# Reading a minibinder interface, mutation by mutation

The starting design is a 91-residue minibinder modelled against a thioesterase superfamily protein from Natrialba.

Target: MSFTRTWTVRFSDTDPFGIAHYPRLIEAIHETSELFLESIGWPLWDLIDVHEIGIPLVSMNFDFTGQVSGGDEVDIRLQTTVGDSSLRFHYRAVHDGTIVFEGTEHRVCVPVNGASSISVPDEFRRALESAAR

Starting design: SISKSPNGNSLEPGKITINMKVTPELYPYFMDFLYILSIYQYTGDPELAIEKIEELIEKVEEDFPEDDEDAEEFISSLEDIIEDFEEQLEQ

This is the structural model for those sequences.
């Protein structure tokens, strides 16, 4: 099971030829993860403020395989894989039936005041795994 | 199936494939790199991209300790990308 949302490319996202800047696409990708977490009852702000854990980025890889332009509607799909202390977010963005982006983020669960990773809390893991199905 | 790039990156405007390890401390520098790629997409100018990436490498070297392994790996990825641009120019 994957989470999907539509990103509409705005004028402010584009260069003088109307093509979206790469940083804006990455921001849309990260916004998709925030929307996903909200949809499963674990909005990022509560993760930090209430549960006192973060999921900072450790690494990512990405392929920009197509361009998108102002006014385009881009469907961004997110699939999550949960390890012991790690989360992997797998993204695919599609416009007009064509893949324009694929990428994977590797994140680790850490206490907001700590330096070392911890196991994903059971309740959070259950929420992530339920959405993955 | 066989990449023309020595390091596996594809650097054609509109079809850019990059693999980089990015940490939270390096994330602002990664965003700087993505703006360099956007400039390259607009200009089609690999020599300008190389120049800008070299400037970014200098900034990371100034801002991070010499023994920071994540910064060293990030810089190595940027150097690989420069090398890939240089090979494209030779063809």
């Amino acid at each position: 099971m994957s989470f999907t949302r539509t990103w509409t490319v705005r004028f402010s996202d584009t260069d003088p030829f109307g093509i979206a800047h790469y940083p804006r696409l990455i921001e849309a990708i990260h916004e998709t993860s925030e929307l996903f977490l909200e949809s499963i009852g674990w909005p990022l702000w509560d993760l930090i403020d209430v549960h006192e854990i973060g999921i900072p980025l450790v690494s990512m890889n990405f392929d920009f395989t197509g361009q998108v332009s102002g006014g385009d509607e881009v469907d961004i799909r997110l699939q999550t894989t949960v390890g012991d202390s790690s989360l992997r977010f797998h993204y695919r963005a599609v416009h007009d039936g064509t893949i324009v982006f694929e990428g994977t983020e590797h994140r680790v669960c850490v206490p907001v005041n700590g330096a070392s990773s911890i196991s994903v809390p059971d309740e959070f893991r259950r929420a992530l795994e339920s959405a993955a199905r | 199936s066989i990449s023309k790039s020595p390091n596996g990156n594809s650097l054609e405007p509109g079809k850019i494939t990059i693999n980089m390890k990015v940490t939270p401390e390096l994330y602002p520098y990664f965003m700087d790199f993505l703006y360099i790629l956007s400039i390259y997409q607009y200009t089609g100018d690999p020599e300008l991209a190389i120049e800008k990436i070299e400037e970014l490498i200098e900034k990371v070297e100034e801002d991070f300790p010499e023994d920071d392994e994540d910064a060293e790996e990030f810089i190595s990825s940027l150097e690989d990308i420069i090398e890939d641009f240089e090979e494209q120019l030779e063809q």

The binder's second strand pairs with the target strand carrying F62 and F64. Its first helix lies across target Y22, P23 and H30 and reaches the loop holding P16 and F17.

Every structure and binding outcome here comes from prediction, with nothing measured. Each trial mutates the parent sequence, the best binder so far. Residues belong to the binder unless marked as the target's.

## 1. P24G

P24, in the first helix, rests against target L57. How does P24G affect predicted binding?

It is essentially unaltered, and the parent stays. Glycine only grazes target L57, and V22 loses target M60, suggesting that neither contact is decisive.

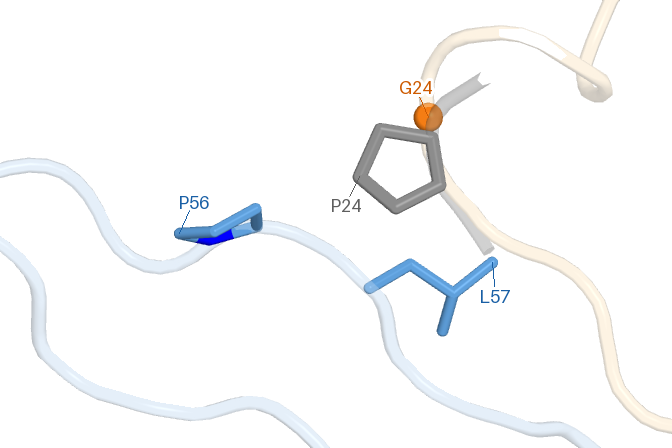
P24G near target P56 and L57, with the old side chain gray, the new one orange and target residues blue. Here and below, any dashes link polar atoms that lie close in one sampled model; some don't hold up in repeat predictions, and the text doesn't count them.

## 2. F30Y+L37M

F30 lies against target M60 and F62, and L37 against target Y22. Would F30Y+L37M impair recognition?

No, predicted recognition holds steady, and the parent stays. Y30 keeps only target M60, while M37 still meets target Y22. Both replacements remain largely nonpolar, which may explain the tolerance.

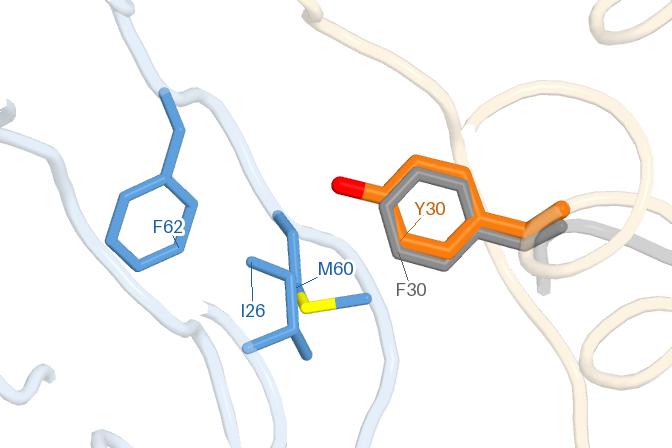
F30Y beside target I26, M60 and F62.

## 3. K21T

K21, on the second strand, leans on target S59. Is the K21T variant stronger or weaker?

Neither: it is predicted to be on par with the parent, which stays. Threonine hardly reaches target S59, so lysine's contact seems to add little.

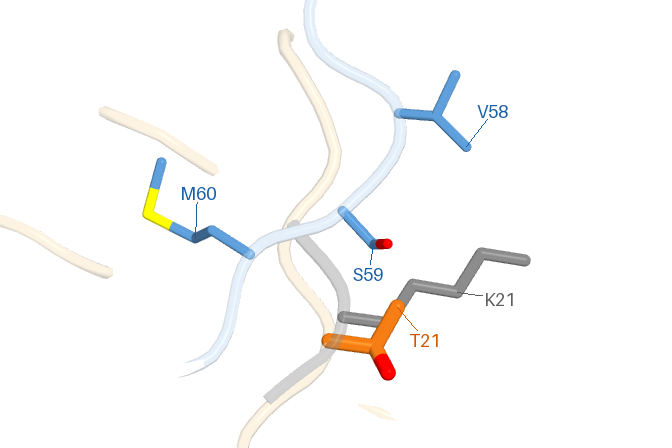
K21T beside target V58, S59 and M60.

## 4. L37F+S38A

L37 touches target Y22. S38 hydrogen-bonds to that residue's backbone and sits against target H21. What does L37F+S38A do to binding?

Predicted binding suffers, and the pair is dropped. The variant cannot be placed reliably on the target. Alanine lacks the bonding hydroxyl and phenylalanine may crowd the site; either could be responsible.

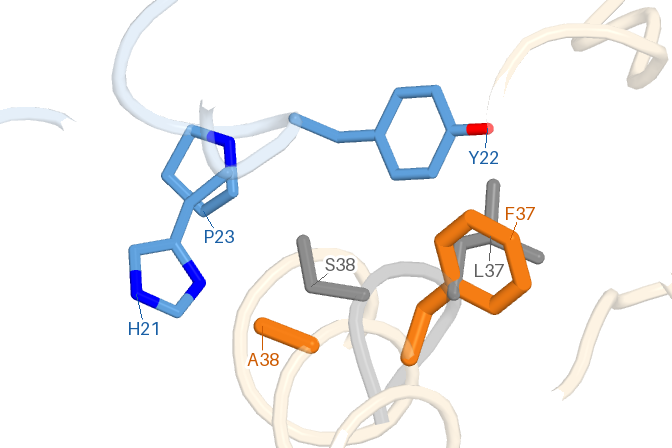
L37F+S38A near target H21, Y22 and P23.

## 5. K21L

K21 still rests on target S59. Would K21L weaken recognition?

No, predicted recognition improves greatly, and this becomes the parent sequence. Leucine only brushes target V58 and S59. Along the strand, K15 gains target T65, T17 hydrogen-bonds to target D63, and I18 gains target F64. Meanwhile F30 loses target F62, L34 loses target F64, and Q41 loses its bond to target Q67.

Leucine's own contacts do not explain the gain. Since threonine also removes the charge without helping, a larger nonpolar side chain may be what settles the strand.

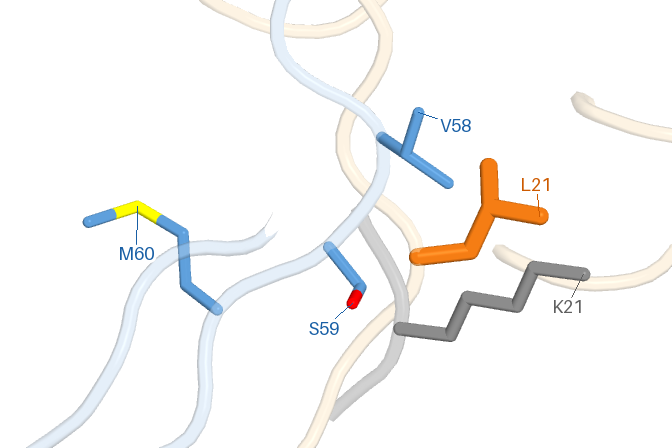
K21L beside target V58, S59 and M60.

## 6. L21K+T23S

L21 skims target V58 and S59, and loop residue T23 skims target L57 and V58. Does L21K+T23S make a stronger or weaker binder?

A far weaker one is predicted, so the parent stays. Lysine returns to target S59, and S23 grazes only target V58. F30 and L34 regain their earlier contacts, but I18 loses target F64, while V22 loses target L57 and its backbone bond to target V58. Undoing K21L is the likely cause.

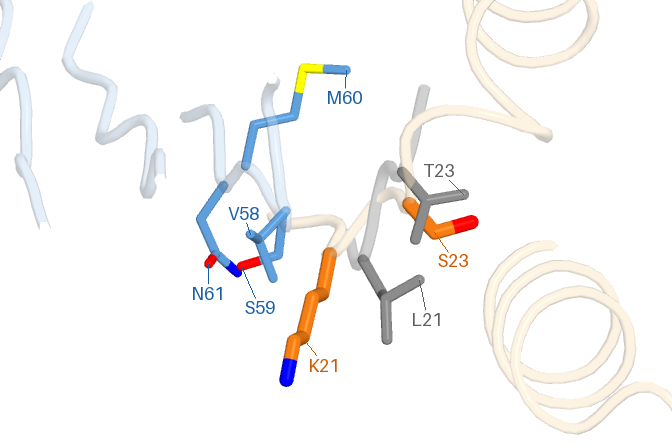
L21K+T23S near target V58, S59, M60 and N61, with the old binder laid onto the new pose.

## 7. T23S+I39E

T23 lightly touches target L57 and V58, while I39, in the first helix, has no steady partner on the target. How does binding respond to T23S+I39E?

Predicted binding falls sharply, and both are discarded. Neither new residue holds a target contact. I18 trades its backbone bond to target F62 for packing there and loses target F64, while K15 loses target T65. Glutamate may disturb the binder's own nonpolar packing, though its effect is not isolated.

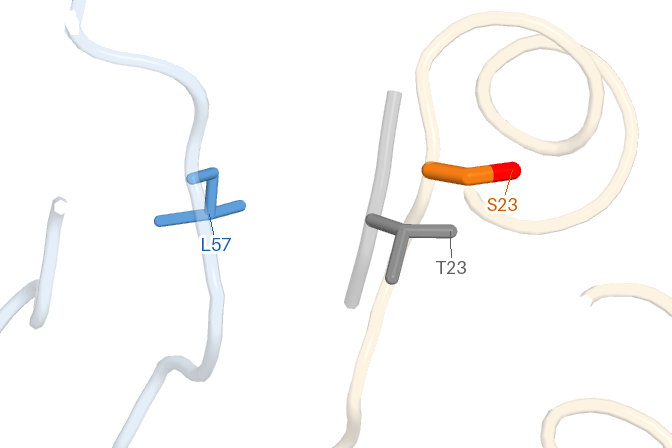
T23S near target L57.

## 8. L11I+T23S

L11, on the first strand, makes no lasting target contact, and T23 grazes target L57 and V58. Is it true that L11I+T23S harms recognition?

No, recognition is predicted to improve, and both mutations enter the parent sequence. The new residues touch the target much as the old ones do. Elsewhere, N19 hydrogen-bonds to target N61, Q41 recovers its bond to target Q67, and M31 loses target I26.

The benefit looks indirect and cannot be assigned to either mutation. It does point to L21K and I39E as the likelier liabilities in trials 6 and 7.

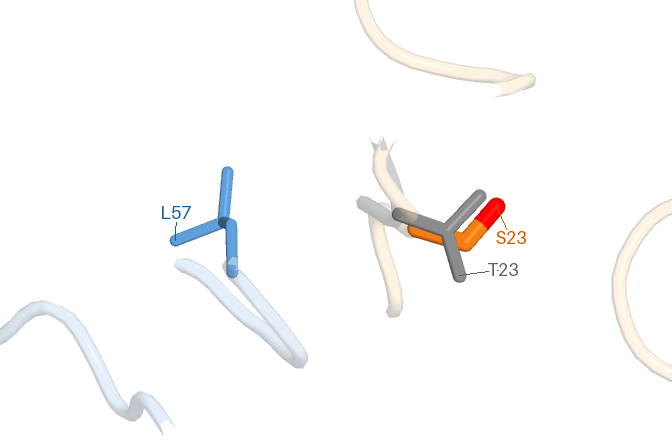
T23S beside target L57.

## 9. Y35R

Y35 lies against target H21 and P23. Is the Y35R variant a stronger or weaker binder?

It is predicted to be about equal, and the parent stays. Arginine keeps just a glancing contact with target P23, so an aromatic ring seems optional here.

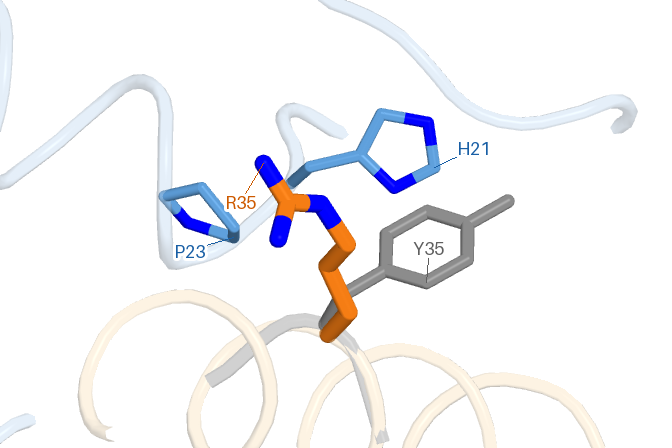
Y35R beside target H21 and P23.

## 10. L34Y+S38M

L34 nestles among target Y22, P23 and I26. S38 touches target H21 and bonds to the backbone of target Y22. What is the effect of L34Y+S38M?

Predicted binding suffers badly, and the pair is rejected. No dependable binding arrangement emerges. Both side chains grow, plausibly overfilling a close fit, and methionine cannot replace serine's hydroxyl.

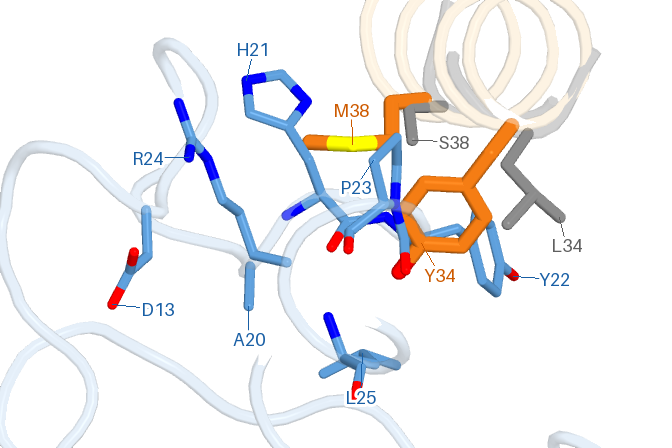
L34Y+S38M laid onto the earlier design's pose, near target D13 and A20 through L25.

## 11. P24I+Y42V

P24 now meets target P56, and Y42 covers target P16 and F17. Would P24I+Y42V impair recognition?

Yes, predicted recognition declines, so the parent stays. I24 has no stable target contact, and V42 keeps only target F17. Lost packing could contribute, as could the poor helix-forming tendency of valine, but the two mutations are not separated.

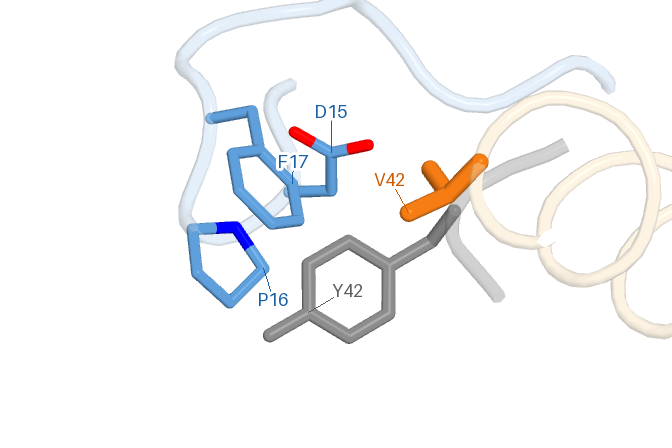
Y42V beside target D15, P16 and F17.

## 12. G14N+Q41W

Loop residue G14 brushes target F64 and T65. Q41 packs against and hydrogen-bonds to target Y22 and Q67. Does G14N+Q41W bind more strongly or more weakly?

Much more weakly in the prediction, and it is set aside. N14 keeps the light contacts, but W41 loses both hydrogen bonds and retains only target Q67. Y42 also loses target P16. Glutamine's amide probably suits this polar spot better, although replacing a flexible glycine could also cost.

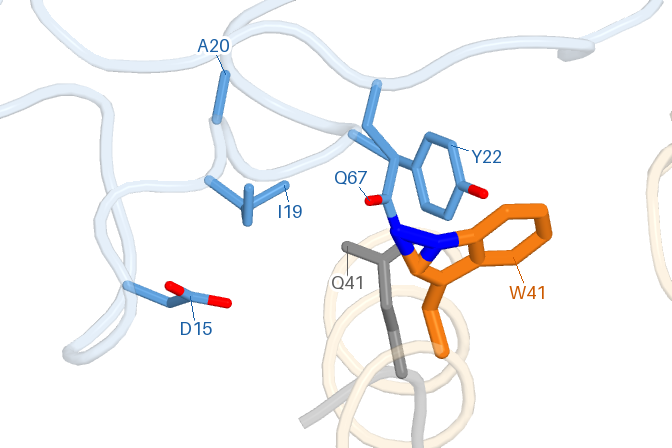
Q41W near target D15, I19, A20, Y22 and Q67.

## 13. I18M+V22A

I18 touches target F64 and V22 touches target L57, while their backbones bond to target F62 and V58, respectively. How does I18M+V22A affect binding?

Predicted binding is about unchanged, and the parent stays. Both backbone bonds survive. M18 reaches target F62 as well as F64, and A22 shifts to target S59. S23 gains a backbone bond to target V58, while N19 loses its bond to target N61. Preserved strand pairing may explain the tolerance.

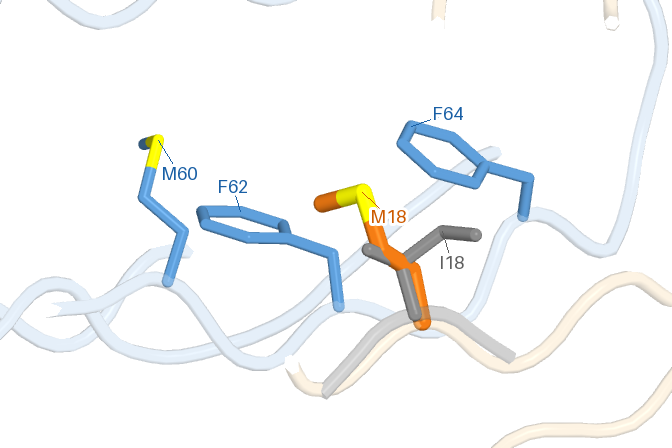
I18M beside target M60, F62 and F64.

## 14. L37M+S38K

L37 contacts target Y22, while S38 bonds to that residue's backbone and touches target H21. Would L37M+S38K damage recognition?

Yes, severely according to the prediction, and the parent stays. M37 keeps target Y22. K38 lies against target H21 and P23 without the hydrogen bond, I16 loses target F64, and Q41 loses its bond to target Q67. Because L37M is tolerated in trial 2, lysine is the likelier cause.

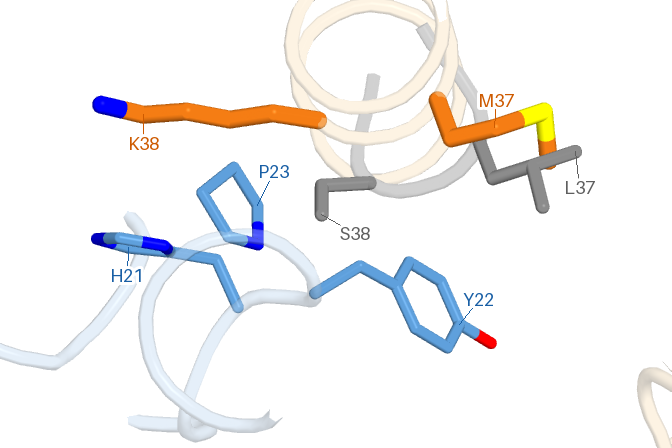
L37M+S38K near target H21, Y22 and P23.

## 15. I16G

I16 packs against target Y22 and F64 and forms a backbone bond with the latter. Is the I16G variant stronger or weaker?

It is predicted to be far weaker and is dropped. The backbone bond remains, but both aromatic rings lose their partner. K15 also loses target D63 and T65, and N19 its bond to target N61. Isoleucine probably both fills a nonpolar space and stiffens the strand.

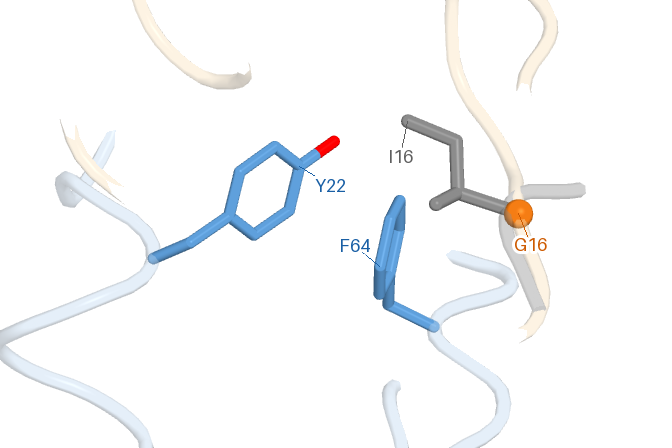
I16G beside target Y22 and F64.

## 16. I18F+L34Q

I18 bonds to the backbone of target F62 and touches target F64. L34 meets target Y22, P23 and I26. What does I18F+L34Q do to binding?

Predicted binding drops steeply, so the parent stays. The complex cannot be modelled with confidence. Glutamine brings a polar group to a nonpolar patch, and phenylalanine may be too bulky; either could explain the loss.

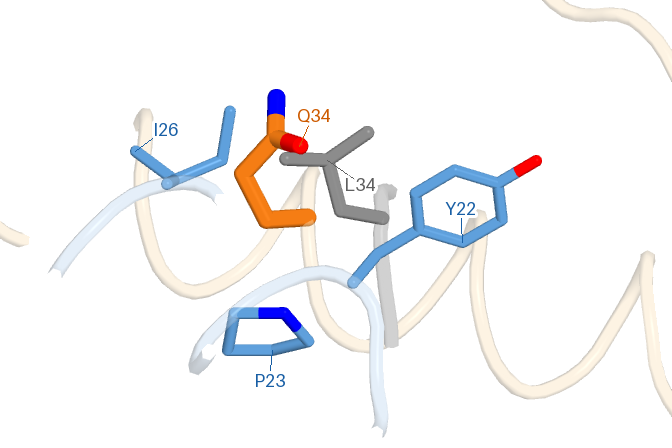
L34Q near target Y22, P23 and I26.

## 17. K15E+S23T

K15 lies along target D63 and T65, and S23 grazes target L57 and V58. Would K15E+S23T impair recognition?

Yes, predicted recognition worsens, and neither is kept. T23 retains the faint contacts, but E15 holds only target T65. Repulsion from the negatively charged target D63 is plausible, though reversing T23S may contribute.

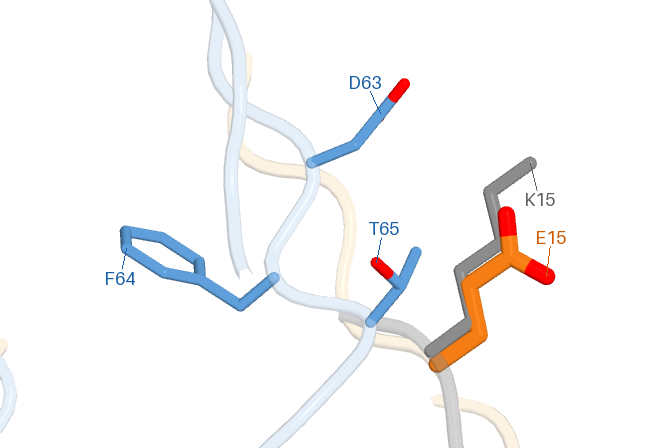
K15E beside target D63, F64 and T65.

## 18. Y42L

Y42 rests on target P16 and F17. Does Y42L give a stronger or weaker binder?

Neither: predicted binding roughly matches the parent, which stays. Leucine keeps only target F17. Valine does the same in trial 11, so losing target P16 is unlikely to explain that decline by itself.

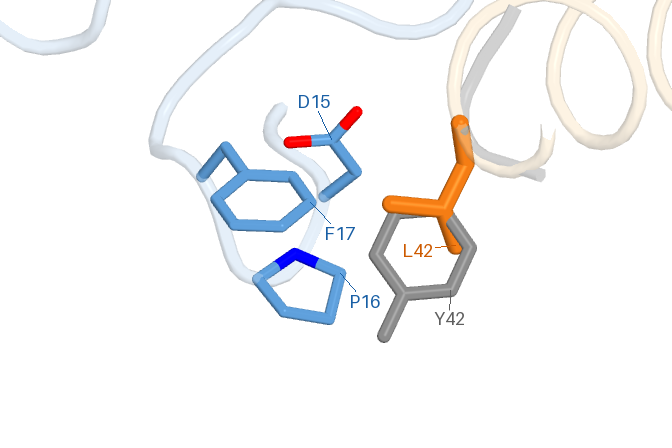
Y42L beside target D15, P16 and F17.

## What this target wants

The best design comes from trial 8 and carries L11I+K21L+T23S. It has a confidently modelled interface and is predicted to bind far better than the start.

Final design: SISKSPNGNSIEPGKITINMLVSPELYPYFMDFLYILSIYQYTGDPELAIEKIEELIEKVEEDFPEDDEDAEEFISSLEDIIEDFEEQLEQ

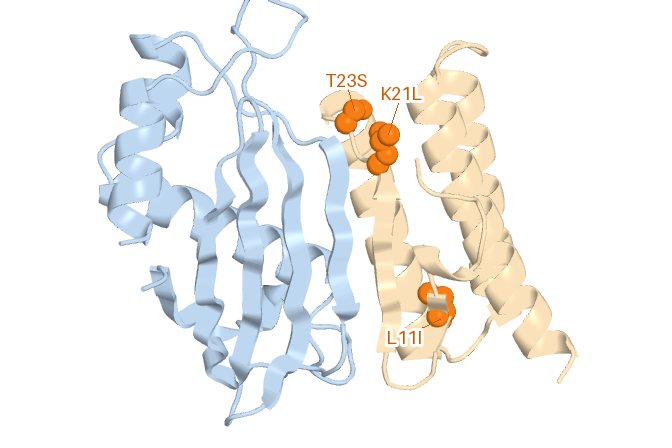
The whole final complex, with the target pale blue, the binder pale orange and side chains that differ from the start as orange spheres.

The predictions favor a strand paired with target V58 through F64, using the backbones of binder residues 16, 18, 20 and 22. Single mutations give the clearest side-chain evidence: keep isoleucine at 16 against target Y22 and F64, and leucine at 21 despite its slight contact.

On the helix, they favor nonpolar L34 against target Y22, P23 and I26, a small hydroxyl at 38 for the backbone of target Y22, and glutamine at 41 for target Y22 and Q67. On the strand, lysine at 15 appears to suit target D63. These preferences rest on paired mutations and are less certain.

Conservative changes at 30 and 37, arginine at 35 and leucine at 42 appear tolerated. The predictions argue against glycine at 16, lysine at 21 and, more tentatively, glutamate at 15 or 39, bulk at 38 or 41, and tyrosine or glutamine at 34.